# Antibody substitutions against an HTH hxlR-type domain-containing protein

How can an antibody fit a surface where acidic, basic and hydrophobic side chains sit close together? This site on an HTH hxlR-type domain-containing protein from Pseudomonadota mixes all three across helices and loops, and any polar group that is buried needs a partner to replace water.

Target sequence: MPMSDKKAQRPIMALLDILGQRWVLRIIWELRDAPLTFRALRERCDQISPTVLNQRLALLRENGLVELGDAGYQPTQSCKDLGTLLMQLSDWSKSWDRTPEKPD

Starting antibody Fv: VH: QVQLVQSGAEVKKPGASVKVSCKASGYSSHLDIINWMRQAPGQGLEWMGWILSDGGLTKYADKFQGRVTFTLDTSISTAYMELSRLRSDDTAVYYCARPYGWIQGFAYWGQGTLVTVSS VL: DVVMTQSPLSLPVTLGQPASISCRSSQSLLKSDGYNYLHWYLQKPGQSPQLLIYKASNRASGVPDRFSGSGSGTDFTLKISRVEAEDVGVYYCMQGIQYPLTFGQGTKLEIK

A model of the two together, with the target as the first chain:
């Protein structure tokens, strides 16, 4: 995130840059129902490397989406609000889900 | 989609213990967090506590502290509630329930387990 | 403990007419995040409870839009714009702001 982060950026584009990083949406999803320890989150995320998981959690904490509490990592209220919108997007995608067209 | 399926009805004598199971089935077998409630005949709902799947951390309502124990067997996606030193006023339907997706109320409930305590 | 008080406790309603259920808490359910931690459940005869409304005003998945929740702080209302036969049962409010989690005593909705 070099030059674009130091200049004015539309909030939706900043959000999409965060959500588009590998594992970010998966981590948010796995935290939807209960706090998880670092170890449990690794397991839920297909044994993601500790270094990558730590980097993604740091990114999410820096952006006010994840916090670390006594029972482990958990979403902030901002993240829970985002999660309800992501659930709507997920529901929409089920009716949108189509086999990609193949070139002929 | 998560379904919570509880064990069958139980009849117990005062002083005994009962262990109710709550099995998660469907797409997600993760328990995440399981809350336990009970409902005495003709009465309202009463929260008993919860257990976290990760780490086994528990919270018990003070009223039940020392008599109730929550446990998990994650290998079969099952939570358990054991209530000891049963009294006649423990006669109730016992429910497991949990949130799902960012929903902070209890989105999924088991079907309930009637526990009858009588002499 | 947070005491949850519902009124009325018995609510006979004519089919097709509106219904309104009140829930009052002994303490504010509004957190500094701006949300009210108040949830509504319906327990139909012979069934387990089902979530209708979470955080005061959000309908749970699959809940018809004739159900709506409103209120803030200590006073909350569940409204049904047009009562249908399938709405019969006992309605409970529940606070989720502090332990122990507590329910209202229930409102029994019946068709008269």
């Amino acid at each position: 995130m070099p030059m674009s982060d130091k200049k004015a950026q539309r909030p939706i584009m900043a959000l999409l840059d965060i959500l588009g990083q590998r594992w970010v949406l998966r981590i948010i999803w796995e935290l939807r129902d209960a706090p998880l320890t670092f170890r449990a989150l690794r397991e839920r995320c297909d044994q993601i490397s500790p270094t990558v998981l730590n980097q993604r959690l740091a990114l999410l904490r820096e952006n006010g989406l994840v916090e670390l509490g006594d029972a482990g990592y958990q979403p902030t209220q901002s993240c829970k609000d985002l999660g309800t919108l992501l659930m709507q997007l997920s529901d929409w995608s089920k009716s949108w889900d189509r086999t990609p067209e193949k070139p002929d | 989609q998560v379904q919570l399926v509880q064990s069958g009805a139980e009849v117990k004598k005062p002083g005994a213990s009962v262990k109710v199971s709550c099995k998660a089935s469907g797409y997600s077998s993760h328990l995440d967090i399981i809350n336990w409630m009970r409902q005495a005949p003709g009465q309202g709902l009463e929260w008993m506590g919860w257990i976290l799947s990760d780490g086994g951390l528990t919270k018990y309502a003070d009223k039940f502290q020392g008599r109730v124990t929550f446990t998990l067997d994650t290998s079969i996606s099952t939570a358990y509630m054991e209530l000891s030193r049963l009294r006649s006023d423990d006669t109730a339907v016992y429910y497991c329930a949990r949130p799902y997706g960012w929903i902070q109320g209890f989105a999924y409930w088991g079907q309930g387990t009637l526990v009858t305590v009588s002499s | 403990d947070v005491v949850m008080t519902q009124s009325p406790l018995s609510l006979p309603v004519t089919l097709g007419q509106p219904a309104s259920i009140s829930c009052r808490s002994s303490q504010s359910l509004l957190k500094s995040d701006g949300y009210n931690y108040l949830h509504w459940y319906l327990q139909k005869p012979g069934q387990s409870p089902q979530l209708l409304i979470y955080k005061a005003s959000n309908r749970a998945s699959g809940v018809p839009d004739r159900f709506s929740g409103s209120g803030s702080g200590t006073d909350f209302t569940l409204k049904i714009s047009r009562v249908e036969a399938e709405d019969v049962g006992v309605y409970y409010c529940m606070q989720g702001i502090q332990y122990p989690l507590t329910f209202g005593q229930g409102t029994k909705l019946e068709i008269k």

All structures and binding outcomes here come from computational prediction, not measurement. Residues are numbered sequentially along each chain, rather than by an antibody convention. Each mutant is compared with the working design, the highest-ranked sequence up to that point.

## Heavy-chain Asp32→Asn/Asp54→Ser/Gly101→Tyr and light-chain Tyr54→Arg

Heavy-chain Asp32 forms a salt bridge with target Arg44, while Asp54 and the Gly101 backbone hydrogen-bond to target Thr37 and Asp33, respectively. Light-chain Tyr54 grazes target Thr84. What does replacing all four do?

Prediction: The mutant ranks far lower, with no reliable binding pose. Losing the two carboxylates may contribute, but no substitution is isolated.

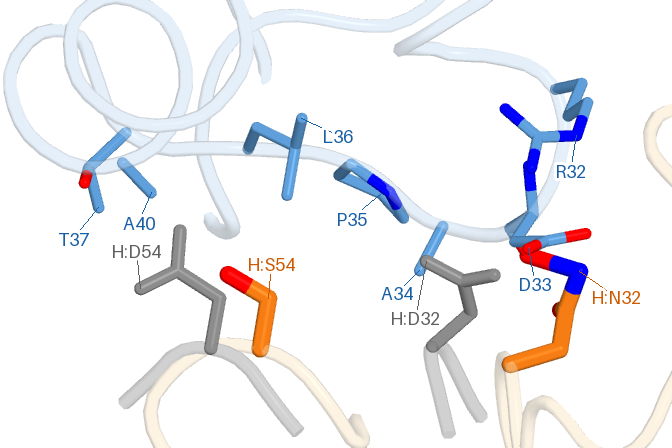
Heavy-chain Asp54→Ser/Asp32→Asn near target Asp33 and Thr37, with old side chains gray, new ones orange and target residues blue. Only one of the repeated predictions is pictured each time, with dashes for its possible hydrogen bonds; only those that persist from model to model count as bonds in the text.

## Heavy-chain Asp54→Tyr/Leu57→Val/Trp102→Ser/Gln104→Ile

Trp102, in CDR-H3, fills a pocket lined by target residues including Ile28, Arg32, Lys80 and Met87. Asp54 bonds to target Thr37, while Leu57 and Gln104 make glancing contacts. How do the replacements fare?

Prediction: Binding is expected to weaken greatly, and the pose is uncertain. Serine probably leaves the pocket empty, though the other substitutions may also matter.

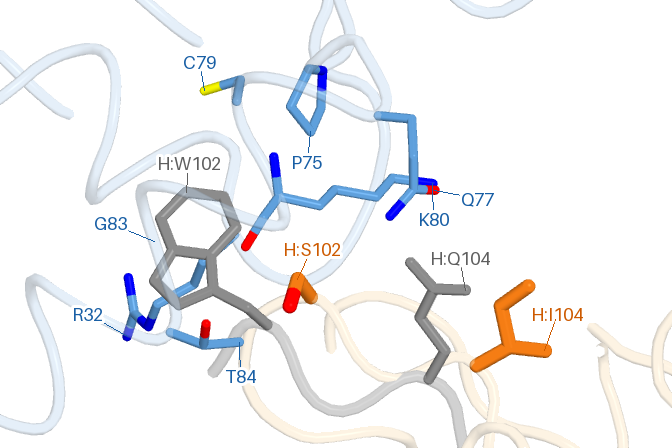
Heavy-chain Trp102→Ser/Gln104→Ile, overlaid on the earlier pose near target Arg32 and Lys80.

## Light-chain Tyr35→Glu

This CDR-L1 tyrosine rests against target Gln77 and Asp81, hydrogen-bonding to the latter. Can glutamate stand in?

Prediction: It scores far below the working design, without a dependable pose. The likely causes are lost ring packing and repulsion from target Asp81.

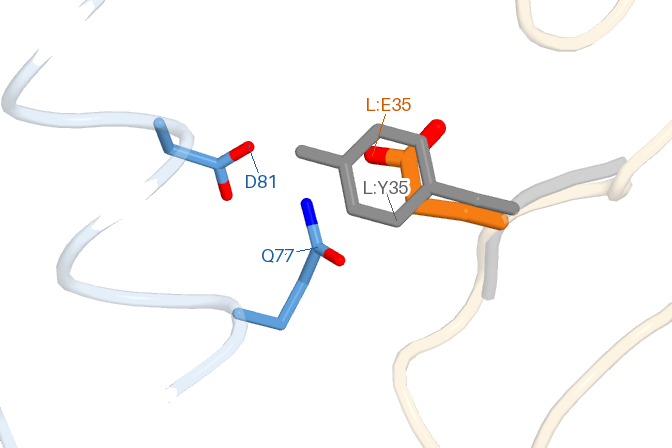
Light-chain Tyr35→Glu beside target Gln77 and Asp81.

## Heavy-chain Gly101→Gln

Gly101 hydrogen-bonds to target Asp33 through its backbone. What does adding a side chain do?

Prediction: The mutant ranks higher and becomes the working design. Glutamine keeps that bond and reaches target Trp29, while the heavy-chain Trp102 backbone gains a bond to target Asp33. Both additions plausibly steady CDR-H3.

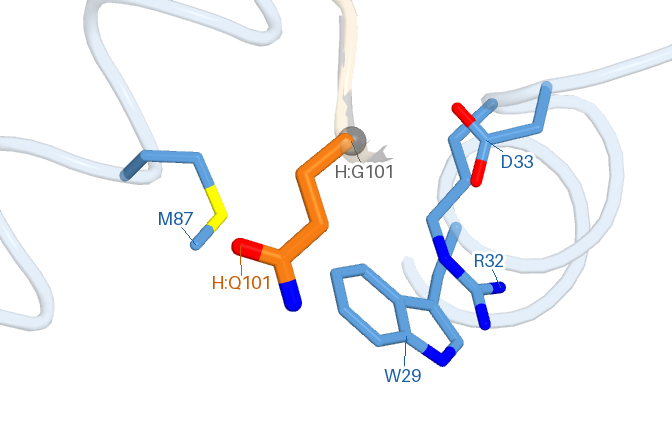
Heavy-chain Gly101→Gln near target Trp29 and Asp33.

## Heavy-chain His30→Trp/Gln101→Arg

His30, in CDR-H1, lies against target Arg44, and Gln101 against target Trp29. Do larger residues change anything?

Prediction: The ranking hardly moves, and neither is kept. Trp30 finds no steady contact. Arg101 retains the backbone bond and leans on target Arg32, where packing may offset the repulsion between like charges.

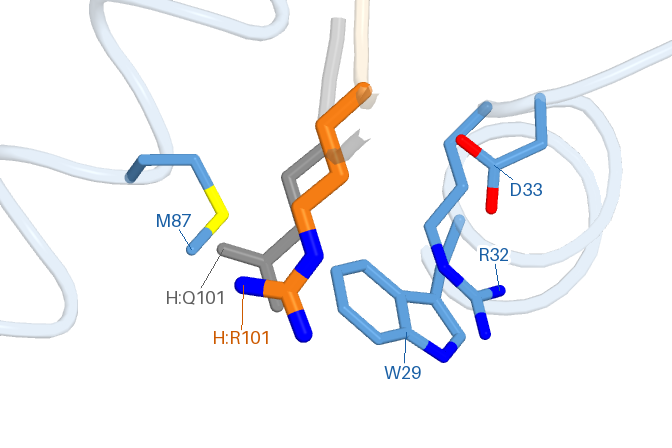
Heavy-chain Gln101→Arg near target Trp29, Arg32 and Asp33.

## Heavy-chain Leu52→Ile

Leu52, in CDR-H2, only brushes target Ala34, Pro35 and Ala71. Does moving its branch point matter?

Prediction: The substitution is expected to be harmless, but is not adopted. Isoleucine sits against target Pro35, apparently an equivalent hydrophobic fit.

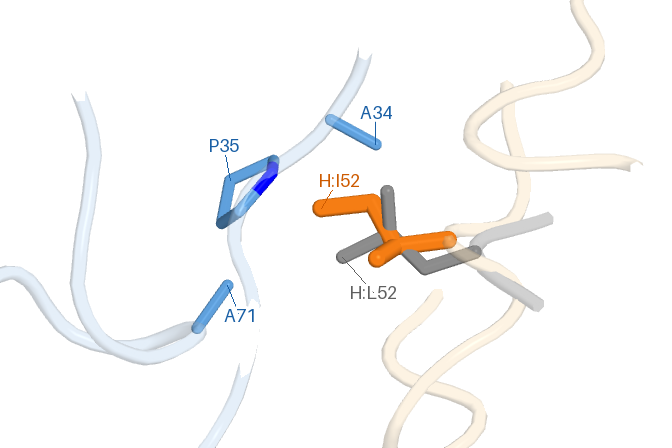
Heavy-chain Leu52→Ile near target Ala34, Pro35 and Ala71.

## Heavy-chain Pro99→Gly/Ile103→Gly/Gln104→Glu and light-chain Tyr35→Asn

The three CDR-H3 residues make little or no target contact, whereas light-chain Tyr35 engages target Gln77 and Asp81. What happens when they change together?

Prediction: This mutant ranks much lower and cannot be placed confidently. Two glycines may loosen the loop, and asparagine lacks tyrosine's reach.

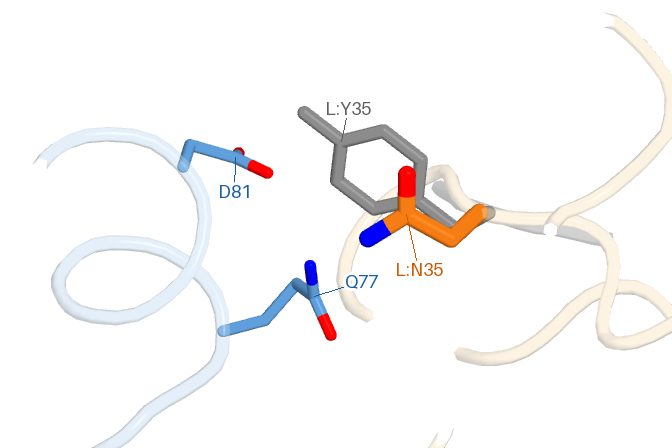
Light-chain Tyr35→Asn, overlaid on the earlier pose near target Gln77 and Asp81.

## Heavy-chain Asp54→Glu

Asp54, in CDR-H2, nestles against target Leu36, Thr37 and Ala40, bonding to both the backbone and side chain of Thr37. What does one extra methylene do?

Prediction: It is expected to weaken binding, so aspartate stays. Glutamate keeps the side-chain bond but loses the backbone bond and the Leu36 contact, and heavy-chain Trp102 loses its bond to target Asp33. With charge unchanged, length seems to be the issue.

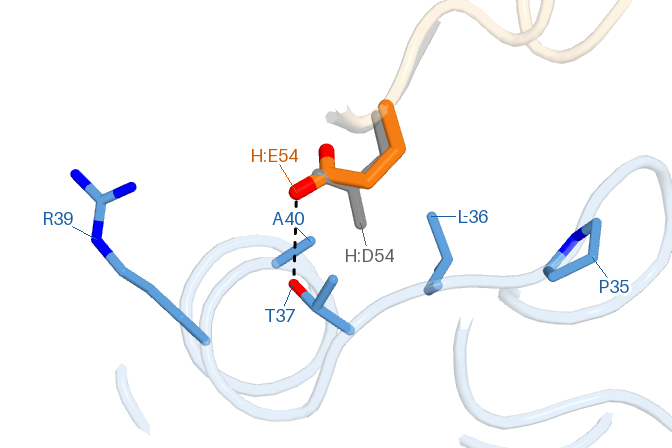
Heavy-chain Asp54→Glu near target Leu36, Thr37 and Ala40.

## Heavy-chain Asp54→Glu/Tyr100→Asn and light-chain Tyr54→Arg/Lys55→Glu

Heavy-chain Asp54 holds target Thr37, and Tyr100 skims target Asp33. Light-chain Tyr54 has no steady contact, while Lys55 pairs with target Asp81. How does this set compare?

Prediction: It scores far below the working design, with no trustworthy pose. Reversing the charge facing target Asp81 may compound the cost of heavy-chain Glu54.

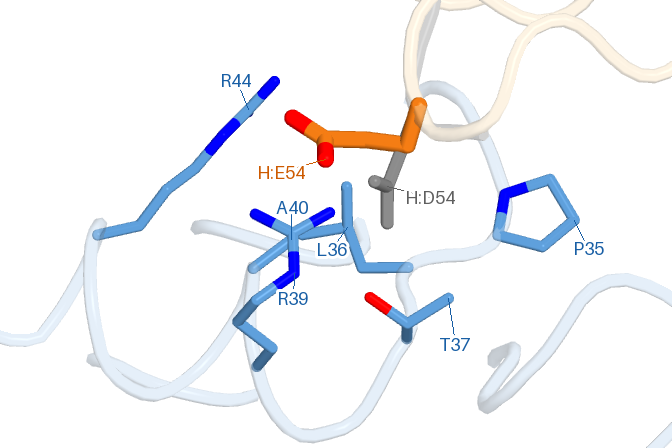
Heavy-chain Asp54→Glu, overlaid on the earlier pose near target Thr37 and Ala40.

## Heavy-chain His30→Trp and light-chain Asp33→Leu

Heavy-chain His30 touches target Arg44, and light-chain Asp33 touches target Gln77. Do more hydrophobic residues suit these positions?

Prediction: The pair is expected to be very harmful, and no clear pose emerges. Trp30 is tolerated alongside heavy-chain Arg101, so suspicion falls on the leucine, though it is not tested alone.

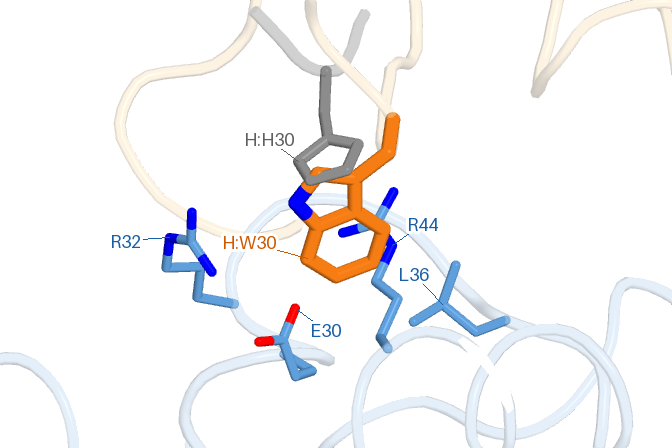
Heavy-chain His30→Trp, overlaid on the earlier pose near target Arg44.

## Heavy-chain Tyr100→Trp

Tyr100 makes only marginal contact with target Asp33. Does a larger ring make a difference?

Prediction: The two rank about level, and tyrosine stays. Tryptophan is just as peripheral, although heavy-chain Gln101 gains contact with target Met87.

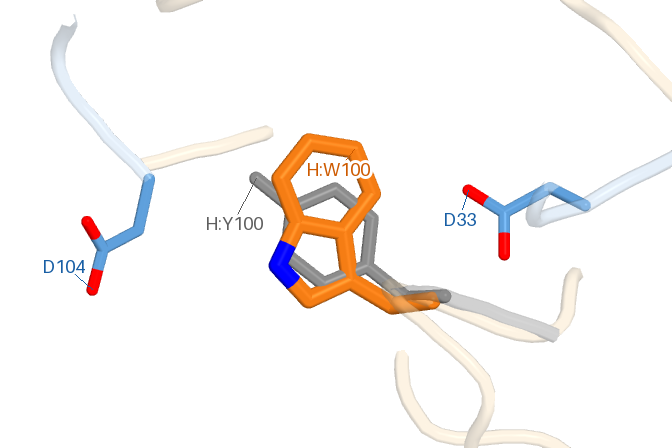
Heavy-chain Tyr100→Trp with target residues Asp33 and Asp104.

## Heavy-chain Trp102→Tyr and light-chain Tyr37→Thr/Tyr54→Thr/Lys55→Asn

Heavy-chain Trp102 occupies the pocket. Light-chain Tyr37 bonds to target Gln77, Lys55 pairs with target Asp81, and Tyr54 has no steady partner. What follows from four smaller residues?

Prediction: Binding is expected to strengthen, and all four enter the working design. Tyr102 keeps most of the pocket contacts and hydrogen-bonds to the backbones of target Ile28 and Arg32. Asn55 trades the salt bridge for a bond to target Gln77, and neither threonine makes steady contact. The new bonds may outweigh these losses and reduced packing by heavy-chain His30 and Asp54, but the gain belongs to the set.

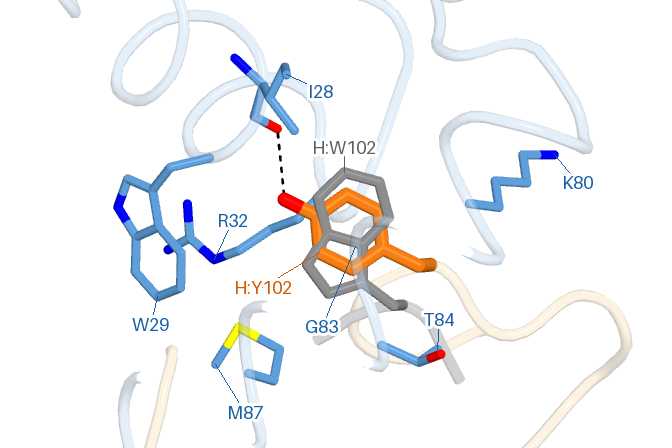
Heavy-chain Trp102→Tyr among target Ile28, Arg32, Lys80 and Met87.

## Heavy-chain Gln101→Gly

Gln101 now lies against target Arg32 and still bonds to target Asp33. Does its side chain matter in this setting?

Prediction: Glycine ranks lower, so glutamine remains. The backbone bond survives, but the Arg32 contact goes, as do bonds from heavy-chain Gln104 and light-chain Asn55 to target Gln77. A side chain here probably supports both packing and loop shape.

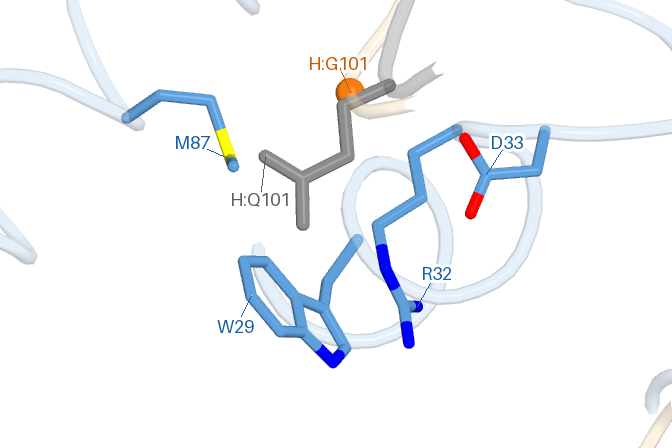
Heavy-chain Gln101→Gly near target Arg32 and Asp33.

## Heavy-chain Gln104→Asp and light-chain Asn55→Lys

Both amides hydrogen-bond to target Gln77, and Gln104 also touches target Lys80. How do charged residues compare?

Prediction: The mutant scores above the working design and replaces it. Heavy-chain Asp104 forms a salt bridge with target Lys80, while light-chain Lys55 forms one with target Asp81 and contacts Gln77. Matching these adjacent, opposite charges likely explains the joint gain.

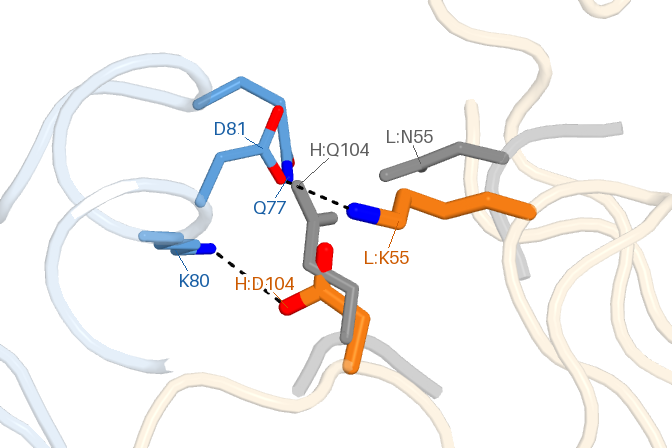
Heavy-chain Gln104→Asp and light-chain Asn55→Lys near target Gln77, Lys80 and Asp81.

## Heavy-chain Tyr102→Asp and light-chain Tyr35→Thr

Tyr102 fills the pocket, bonding to the backbones of target Ile28, Trp29 and Arg32, while Tyr35 holds target Asp81. Can small polar residues serve?

Prediction: Computed binding weakens sharply, leaving no credible pose. Losing both rings and placing a charge at a partly hydrophobic pocket are plausible causes.

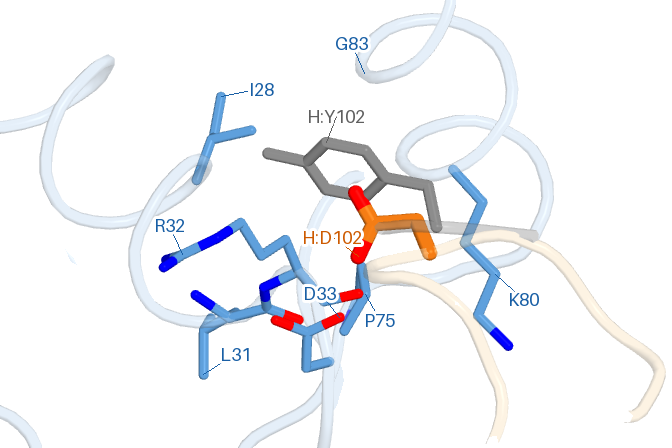
Heavy-chain Tyr102→Asp, overlaid on the earlier pose near target Ile28, Arg32 and Lys80.

## Heavy-chain Tyr102→Trp and light-chain Asp33→Asn

Tyr102 supplies both packing and hydrogen bonds in the pocket, while light-chain Asp33 now just grazes target Gln77. What do these conservative substitutions bring?

Prediction: The pair ranks lower and is dropped. Tryptophan fills the pocket and keeps the backbone bond to target Arg32, and Asn33 meets target Gln77. The missing bonds to target Ile28 and Trp29 may explain the decline, though the two substitutions are not separated.

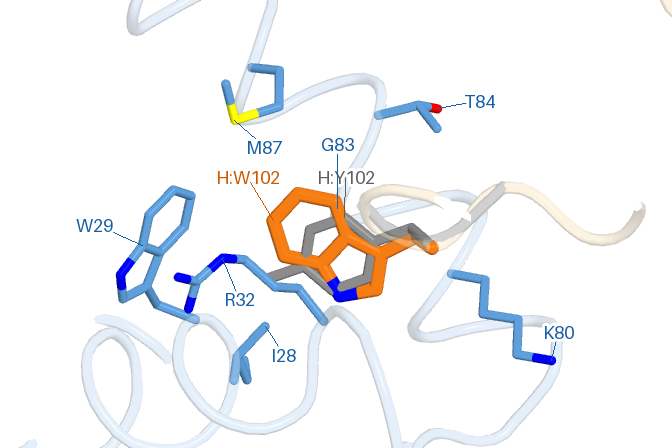
Heavy-chain Tyr102→Trp among target Ile28, Trp29 and Met87.

## Heavy-chain Ile33→Val/Asp104→Tyr and light-chain Asp33→Asn/Lys55→Glu

Heavy-chain Ile33 touches target Ala34, and Asp104 pairs with target Lys80. Light-chain Asp33 skims target Gln77, and Lys55 pairs with target Asp81. Where does this combination rank?

Prediction: It falls far below the working design, with its pose unresolved. Removing both salt bridges and facing target Asp81 with another acid probably contribute.

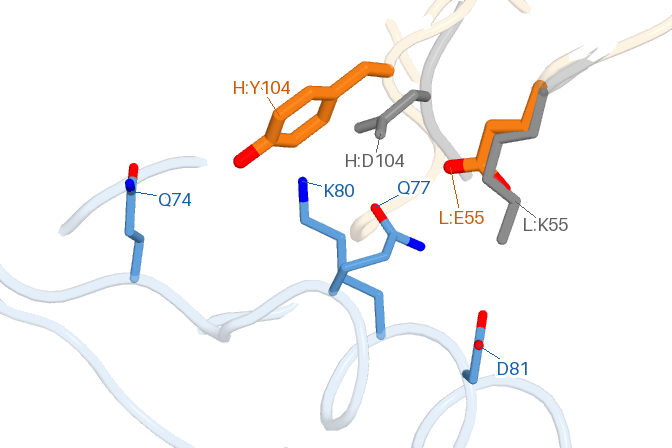
Heavy-chain Asp104→Tyr and light-chain Lys55→Glu, overlaid on the earlier pose near target Lys80 and Asp81.

## The highest-ranked design

The final working design carries heavy-chain Gly101→Gln/Trp102→Tyr/Gln104→Asp and light-chain Tyr37→Thr/Tyr54→Thr. It ranks far above the start, and its predicted interface is moderately confident.

Final sequence: VH: QVQLVQSGAEVKKPGASVKVSCKASGYSSHLDIINWMRQAPGQGLEWMGWILSDGGLTKYADKFQGRVTFTLDTSISTAYMELSRLRSDDTAVYYCARPYQYIDGFAYWGQGTLVTVSS VL: DVVMTQSPLSLPVTLGQPASISCRSSQSLLKSDGYNTLHWYLQKPGQSPQLLITKASNRASGVPDRFSGSGSGTDFTLKISRVEAEDVGVYYCMQGIQYPLTFGQGTKLEIK

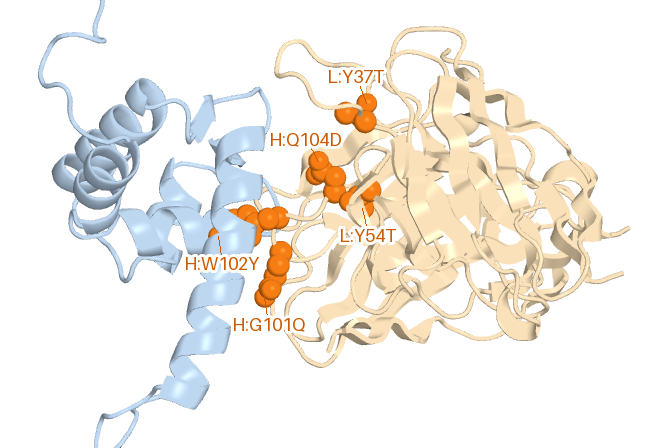
The final complex, with the target pale blue, the antibody pale orange and side chains that differ from the start as orange spheres.

## What this target wants from a binder

The predictions favor an aromatic residue at heavy-chain 102, probably best a tyrosine that can bond to the pocket's backbone, and a long side chain such as glutamine at 101. On the target helix, they favor heavy-chain Asp104 opposite Lys80, with light-chain Lys55 and Tyr35 opposite Asp81. At target Thr37, they prefer a short carboxylate, heavy-chain Asp54. Heavy-chain Asp32 and Arg98 retain modelled salt bridges to target Arg44 and Asp33, though neither is tested alone.

The predictions argue against glycine at heavy-chain 101 and glutamate at heavy-chain 54 or light-chain 35. On the less direct evidence of combined substitutions, they also disfavor small residues at heavy-chain 102, an acid at light-chain 55 and leucine at light-chain 33.